# Side-chain variants of a minibinder against dUTPase

The target is deoxyuridine 5'-triphosphate nucleotidohydrolase (dUTPase): MGADEPAGPPELLIQRLREDAQVPERAYAGDAGLDLAACEAVELGPGERAVVATGLAVAIPEGYAGFVQPRSGLAATRGISVVNSPGLVDAGYRGEIKVVLLNTDPRETFTAEAGERIAQLVVLPVPALSVREVEELPPSERGTRGFGSSRAGRS

The starting design is a helical minibinder of 88 residues: SEIMRSFYKANYSKDGMKELIAQGEHQLENPALYRKQMDEAFEELRNSESYTEDDEEWIEMWLAFFDSGGAQAFARGAVAILKDLVAE

In silico complex, binder last:
Amino acid sequence: MGADEPAGPPELLIQRLREDAQVPERAYAGDAGLDLAACEAVELGPGERAVVATGLAVAIPEGYAGFVQPRSGLAATRGISVVNSPGLVDAGYRGEIKVVLLNTDPRETFTAEAGERIAQLVVLPVPALSVREVEELPPSERGTRGFGSSRAGRS
Amino acid sequence: SEIMRSFYKANYSKDGMKELIAQGEHQLENPALYRKQMDEAFEELRNSESYTEDDEEWIEMWLAFFDSGGAQAFARGAVAILKDLVAE
């Protein structure tokens, strides 16, 4: 029995910054999404946007990052876009989680009550990478031209 | 990636997935417009009575993520996953 057995899942700490903020719960153990609710009522006319507070702050464990995602029903049925999707939340960020909503409906006003779910937070592992600058990248199997300036980051 | 696939499958209807695809493709095809919308939202926040130093940290964090190409890379991966799920 090795000492390398995976530790239990890391803990996400959540702080309520306002008395009326709703602390999300996971629906089941495998659910990656945590519902984020508006902390105040929201009204957006056609084409309007607003930054909507959730009243929550989180402590994301080291080795992870959070990503604010749209909520399914708002996009399909209400014409609501989460403009800052993906909304990055770094492990060290301790401020309030906020969501930028845009009403893309050309005619209808969007309204949400305080406590209405407007987005979701997904916490994902991120690699712990060392960064090293090189003058040339090594060649790759994808092409016969493996040269270029060093540039990080591809999905 | 498998985490995001499971997340979308568990939390979105196919109609919701199609809307996310459309939004993601629009953002990827219109990066200057998307950035302008975000800059305007951030400026409105900066001018609000509720603005704090933590909001500035959030703004700077998101802008760095966008300017590095991270937001775009995430969106491309998400659209690809969603298209695959819709086709099932």
């Amino acid at each position: 029995m090795g000492a390398d057995e995976p530790a239990g899942p890391p803990e996400l700490l959540i702080q309520r910054l306002r008395e009326d903020a709703q602390v999300p719960e996971r629906a089941y153990a495998g659910d990656a999404g945590l519902d984020l609710a508006a902390c105040e009522a929201v009204e957006l006319g056609p084409g309007e946007r607003a930054v909507v507070a959730t009243g929550l702050a989180v402590a994301i464990p080291e080795g992870y990052a959070g990503f604010v995602q749209p909520r399914s029903g708002l996009a399909a049925t209400r014409g609501i876009s989460v403009v800052n999707s993906p909304g990055l939340v770094d492990a060290g960020y301790r401020g309030e989680i906020k969501v930028v909503l845009l009403n893309t409906d050309p005619r209808e006003t969007f309204t949400a009550e305080a406590g209405e779910r407007i987005a979701q937070l997904v916490v994902l592992p991120v690699p712990a990478l060392s960064v090293r600058e090189v003058e040339e990248l090594p060649p790759s199997e994808r092409g016969t031209r493996g040269f270029g300036s060093s540039r990080a980051g591809r999905s | 990636s498998e985490i995001m696939r499971s997340f979308y499958k568990a939390n979105y209807s196919k109609d919701g997935m199609k809307e996310l695809i459309a939004q993601g493709e629009h953002q990827l095809e219109n990066p200057a417009l998307y950035r302008k919308q975000m800059d305007e939202a951030f400026e409105e926040l900066r001018n609000s009575e509720s603005y704090t130093e933590d909001d500035e940290e959030w703004i700077e964090m998101w802008l760095a993520f966008f300017d590095s190409g991270g937001a775009q890379a995430f969106a491309r991966g998400a659209v690809a996953i969603l298209k695959d799920l819709v086709a099932e």

Every structure and binding outcome described here is computed rather than measured.

The site spans strands, loops and a helix of the target. Binder helix 1 lies against target Gln120, Val122 and Leu124, while helix 2 meets target Ala75 and Ala76. Helix 3 reaches target Arg49 and Val83, helix 4 covers target Leu88 and Tyr93, and helix 5 touches target Phe67 and Pro86.

Each variant is built on the baseline, the best design so far, and compared with it. Residues belong to the binder unless labelled as the target's.

## Glu19→Ala

With Glu19→Ala in helix 2, the binder's predicted hold on the target tightens. Glutamate lies against target Ala75 and Ala76, whereas alanine touches only the first. A few contacts elsewhere also disappear, so added contact does not explain the gain. One plausible reading is that a carboxylate is costly to place beside two methyl groups, which cannot replace its bonds to water. Ala19 joins the baseline.

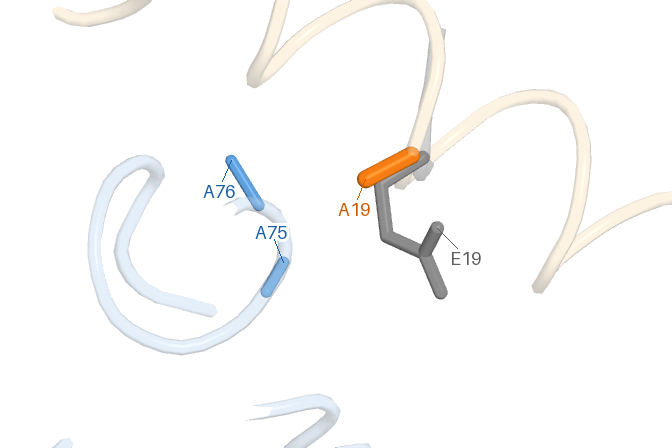
Glu19→Ala beside target Ala75 and Ala76, with the old side chain gray, the new one orange and target residues blue. These views use one predicted model apiece and draw its polar contacts as dashes; only those that persist from model to model count as bonds in the text.

## Ser1→Met, Phe7→Tyr and Ala19→Leu

Together, Ser1→Met, Phe7→Tyr and Ala19→Leu send predicted binding sharply downward. Position 1 only grazes target Leu124 in either form. In helix 1, Tyr7 gains a hydrogen bond to target Gln120 but gives up phenylalanine's contacts with target Ala32 and Gly33. Leu19 finds no lasting partner, and nearby Gln23 lets go of target Ile80 and Ser81.

Both helices may be seated less well, though no single mutation can be blamed. The baseline stays.

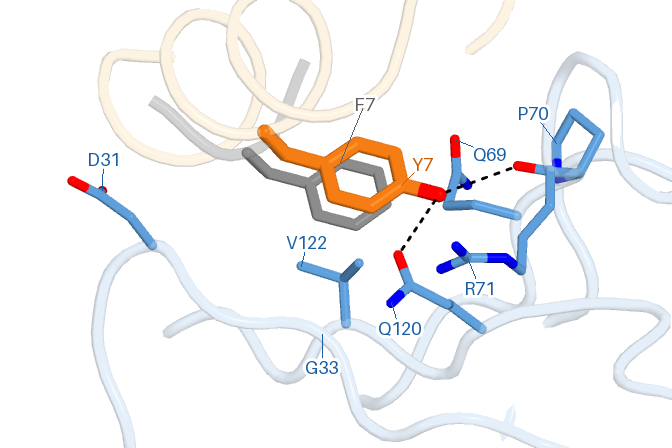
Phe7→Tyr among target Gly33, Gln69, Gln120 and Val122.

## Gly16→Ala and Glu57→Arg

The variant carrying Gly16→Ala and Glu57→Arg is predicted to associate less readily than the baseline. The new methyl group in helix 2 rests on target Ser72, but Ala19 loses target Ala75 and Gln23 loses its bond to target Ile80. In helix 4, Arg57 drops the contact that glutamate makes with target Tyr93. A nudged helix, the charge reversal or both could be responsible, and neither mutation is kept.

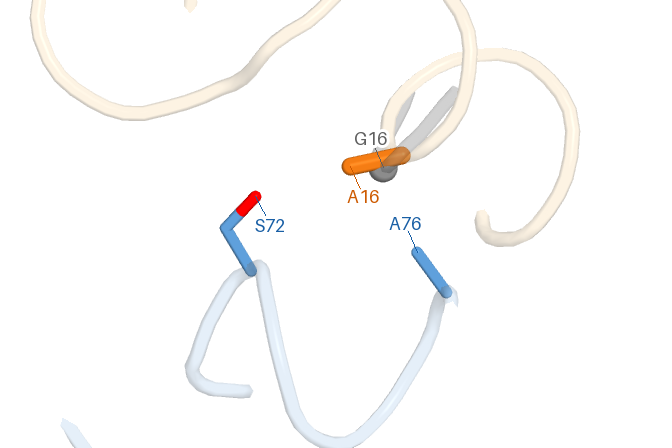
Gly16→Ala next to target Ser72 and Ala76.

## Gln23→Lys and Gln37→Met

The pair Gln23→Lys and Gln37→Met is classed as affinity-enhancing in the predictions. In helix 2, Lys23 trades glutamine's contacts with target Ile80 and Ser81 for hydrogen bonds to the backbone of target Val82 and Ser85. In helix 3, Met37 retains a backbone hydrogen bond to target Arg49 and adds packing against target Val83, a natural partner for a nonpolar chain.

This comparison alone cannot divide the credit. Both mutations enter the baseline.

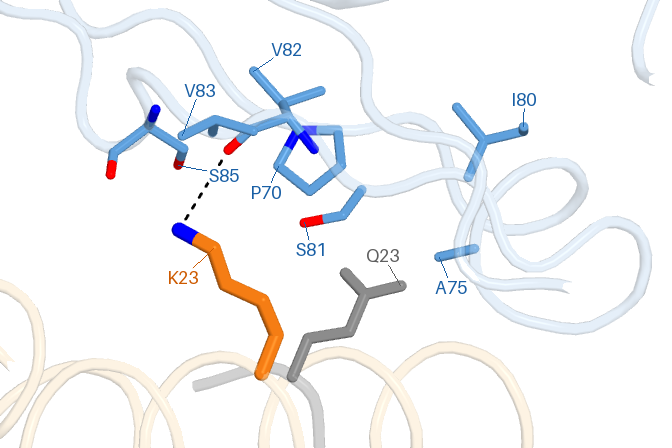
Gln23→Lys with target Ile80, Ser81, Val82 and Ser85.

## Phe7→Gly, Asn11→Val and Glu57→Ile

For Phe7→Gly, Asn11→Val and Glu57→Ile, computed affinity is down. The Phe7 ring reaches from the target loop at Asp31 to Gly33 across to target Gln69, Gln120 and Val122, and glycine keeps none of this. Neighbouring Ile3 and Met4 lose contacts too. Val11 swaps a hydrogen bond to the backbone of target Asp31 for contact with target Tyr28, while Ile57 still meets target Tyr93.

Losing the ring is the likeliest cause, especially as glycine also tends to destabilize helices, but it is not tested alone. The variant is set aside.

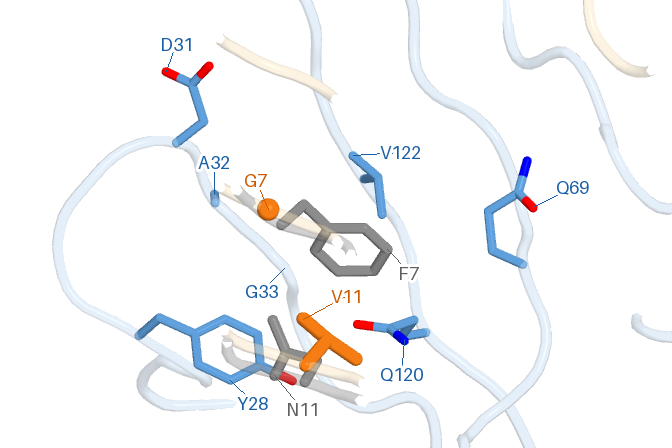
Asn11→Val and Phe7→Gly near target Tyr28, Asp31, Gln120 and Val122.

## Lys23→Gln

With Lys23→Gln, the modelled hold on the target is about the same. Glutamine leaves the backbone of target Val82 and Ser85 and returns to target Ile80 and Ser81, while Gln27 takes up a bond to the backbone of target Ser85.

This reversal is a useful control: since either residue serves at position 23, Met37 probably accounts for the earlier pair's gain. The baseline retains Lys23.

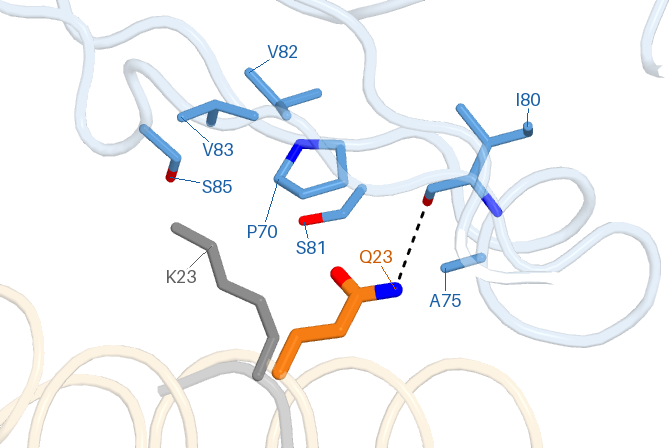
Lys23→Gln with target Ile80, Ser81, Val82 and Ser85.

## Tyr12→Ser, Lys23→Gln and Trp62→Gln

Combining Tyr12→Ser, Lys23→Gln and Trp62→Gln moves predicted binding upward. In the loop after helix 1, Tyr12 contacts target Pro70, Ser72 and Gln120. The smaller serine simply hydrogen-bonds to target Ser72, which Leu20 and the Asn11 backbone now reach as well. Gln23 again engages target Ile80 and Ser81.

In helix 4, Trp62 leans on target Asn84 and bonds to its backbone. Glutamine instead bonds to that residue's side chain and to the backbone of target Leu88, a role suited to an amide that can both donate and accept.

Because Lys23→Gln alone makes little difference, the gain probably comes from Ser12, Gln62 or both, perhaps because smaller polar groups fit these polar spots better. All three mutations are carried forward.

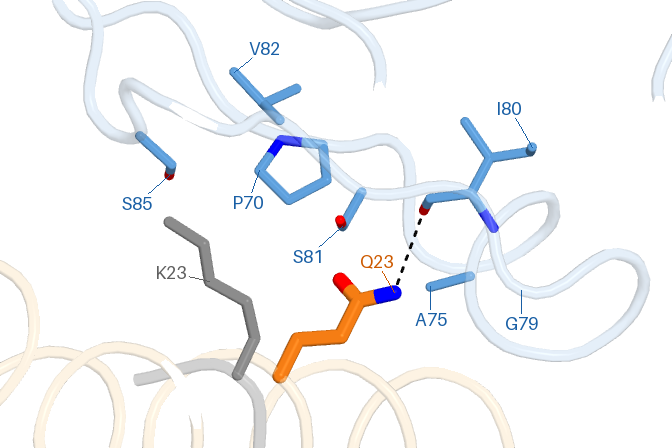
Lys23→Gln near target Gly79, Ile80, Ser81 and Val82.

## Phe7→Tyr, Ala10→Glu and Gly16→Glu

With Phe7→Tyr, Ala10→Glu and Gly16→Glu, the binder is expected to associate about as readily as the baseline. This time Tyr7 preserves the ring's contacts while adding its bond to target Gln120. Glu10, like alanine, only brushes target Tyr28. Glu16 bonds to target Ser72 and extends over target Gly73 and Ala76.

Tyrosine can evidently fit at position 7, and position 16 need not be glycine, but the extra bonds bring no net benefit. The baseline is unchanged.

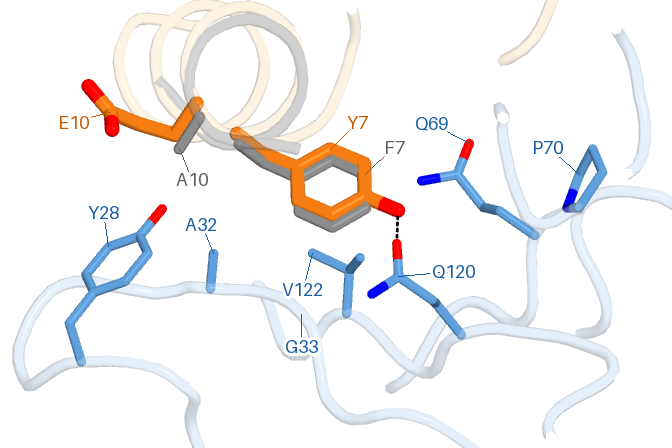
Phe7→Tyr and Ala10→Glu with target Tyr28, Ala32, Gly33 and Gln120.

## Gln27→Arg, Ala75→Thr and Ala78→Asn

The set Gln27→Arg, Ala75→Thr and Ala78→Asn is predicted to be affinity-neutral. In helix 2, Arg27 keeps glutamine's bond to the backbone of target Ser85 and adds one to its side chain. In helix 5, Thr75 and Asn78 come just within reach of the target. The added bond may do little more than replace one to water, and nothing is adopted.

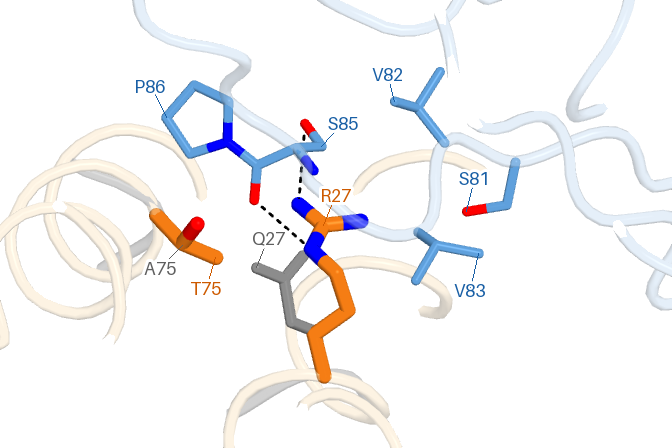
Binder Gln27→Arg and Ala75→Thr near target Ser85 and Pro86.

## Ser6→Lys and Gln27→Arg

For Ser6→Lys with Gln27→Arg, computed affinity is essentially flat. Position 6 in helix 1 has no stable target contact either way. Arg27 now bonds to target Ser81 and the backbone of target Val82. Its change of partners between variants suggests a flexible side chain with no strongly preferred seat. The baseline stands.

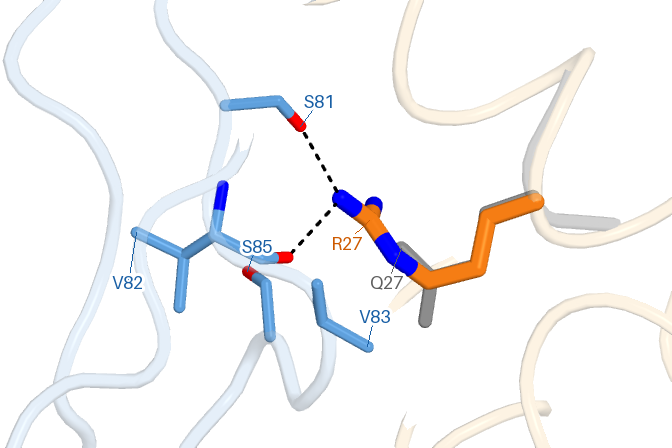
Gln27→Arg beside target Ser81, Val82 and Ser85.

## Phe74→Met

Phe74→Met in helix 5 leaves the predicted hold much as it is. Methionine keeps contact with target Phe67 and Pro86 but misses target Gln69 and Leu124. Covering the first two with a nonpolar group may be enough. Phe74 remains in the baseline.

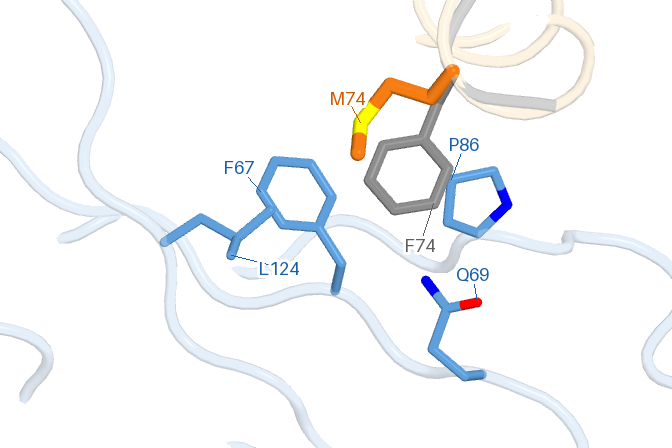
Phe74→Met among target Phe67, Gln69, Pro86 and Leu124.

## Ala19→Tyr

Ala19→Tyr shifts predicted binding in no clear direction. Tyrosine lies against target Ala75 and Ala76, just as alanine does. Since a large ring is tolerated, the benefit of replacing Glu19 more likely reflects charge than size, and bulk alone is a poor reason to blame Leu19 for its variant's decline. Ala19 stays.

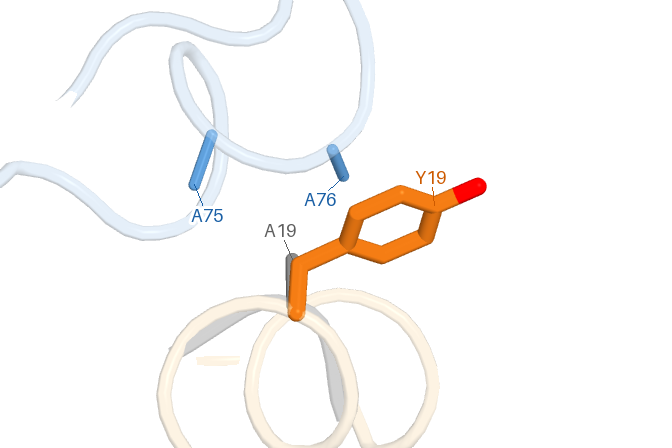
Ala19→Tyr beside target Ala75 and Ala76.

## Met4→Leu and Ala71→Lys

The variant with Met4→Leu and Ala71→Lys is modelled as associating about as readily as the baseline. Leu4 in helix 1 only skims target Val122 and Leu124, where methionine sits closely. Lys71 in helix 5 turns a marginal contact into packing along target Asn84, Ser85 and Pro86. The loss and gain may cancel, or both may be minor. Neither mutation is retained.

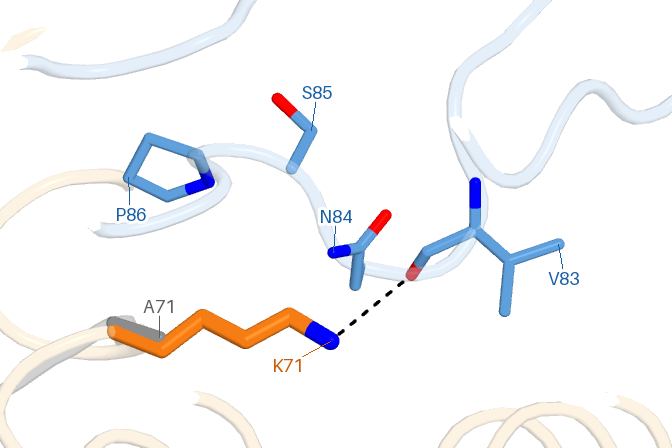
Ala71→Lys alongside target Asn84, Ser85 and Pro86.

## Glu57→Phe

Glu57→Phe falls in the affinity-neutral class by prediction. A ring might seem a good partner for target Tyr93, yet phenylalanine makes less contact with it than glutamate does. That contact appears dispensable, so its loss alone is unlikely to explain the decline of the Arg57 variant. The baseline keeps Glu57.

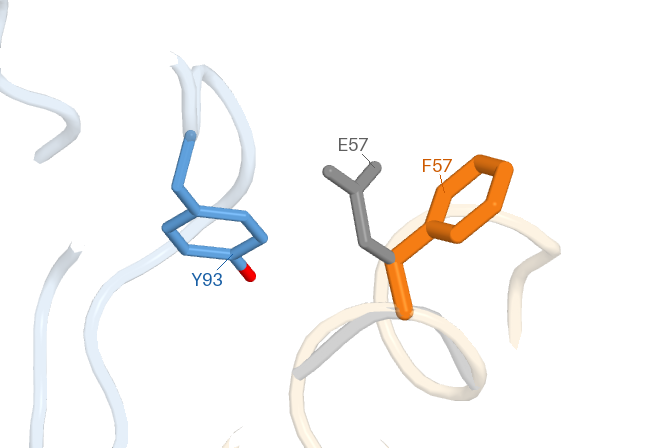
Glu57→Phe next to target Tyr93.

## Met37→Tyr and Glu44→Gln

With Met37→Tyr and Glu44→Gln, both in helix 3, computed affinity stays roughly level. Tyrosine covers target Arg49, Val83 and Leu102 as methionine does, though without the backbone hydrogen bond. Neutral Gln44 gives up a salt bridge to target Arg49, perhaps affordably because Glu40 also pairs with it. Neither mutation is taken up.

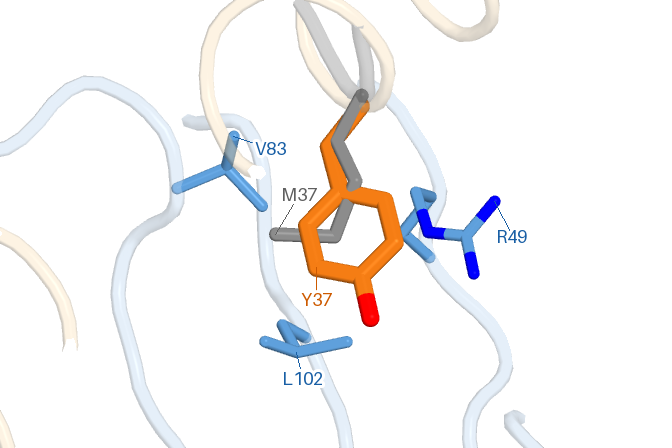
Met37→Tyr with target Arg49, Val83 and Leu102.

## The resulting design

The best design of the series carries Tyr12→Ser, Glu19→Ala, Gln37→Met and Trp62→Gln. It is predicted to bind far better than the start, and its interface is modelled with confidence.

Its sequence is: SEIMRSFYKANSSKDGMKALIAQGEHQLENPALYRKMMDEAFEELRNSESYTEDDEEWIEMQLAFFDSGGAQAFARGAVAILKDLVAE

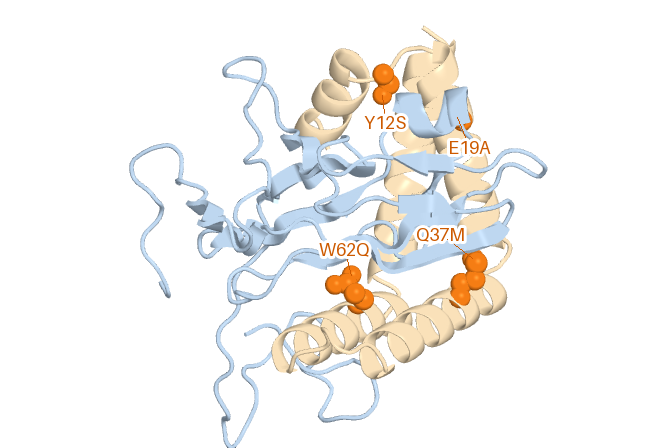
The final complex, with the target pale blue, the binder pale orange and side chains that differ from the start as orange spheres.

## What this target wants from a binder

The predictions favor an aromatic ring at position 7, between target Gly33 and Val122, and a sizeable side chain such as methionine or tyrosine at 37, over target Val83 and Leu102. Phenylalanine or methionine serves at 74. Trp58, Met61 and Phe65 form a broad nonpolar contact around target Leu88 and Tyr93, although no variant tests them.

Position 19 fares better with uncharged alanine or tyrosine than with glutamate. Ser12 and Gln62, tested only together, are favored as hydrogen-bond partners for target Ser72 and Asn84, and position 23 accepts glutamine or lysine as a donor to the target backbone.

The predictions argue against glutamate at 19 and, less certainly, against removing the ring at 7. They also suggest avoiding combinations that pull position 23 off the target. Extra hydrogen bonds from positions 7, 16 and 27 bring no clear predicted gain in the combinations tried.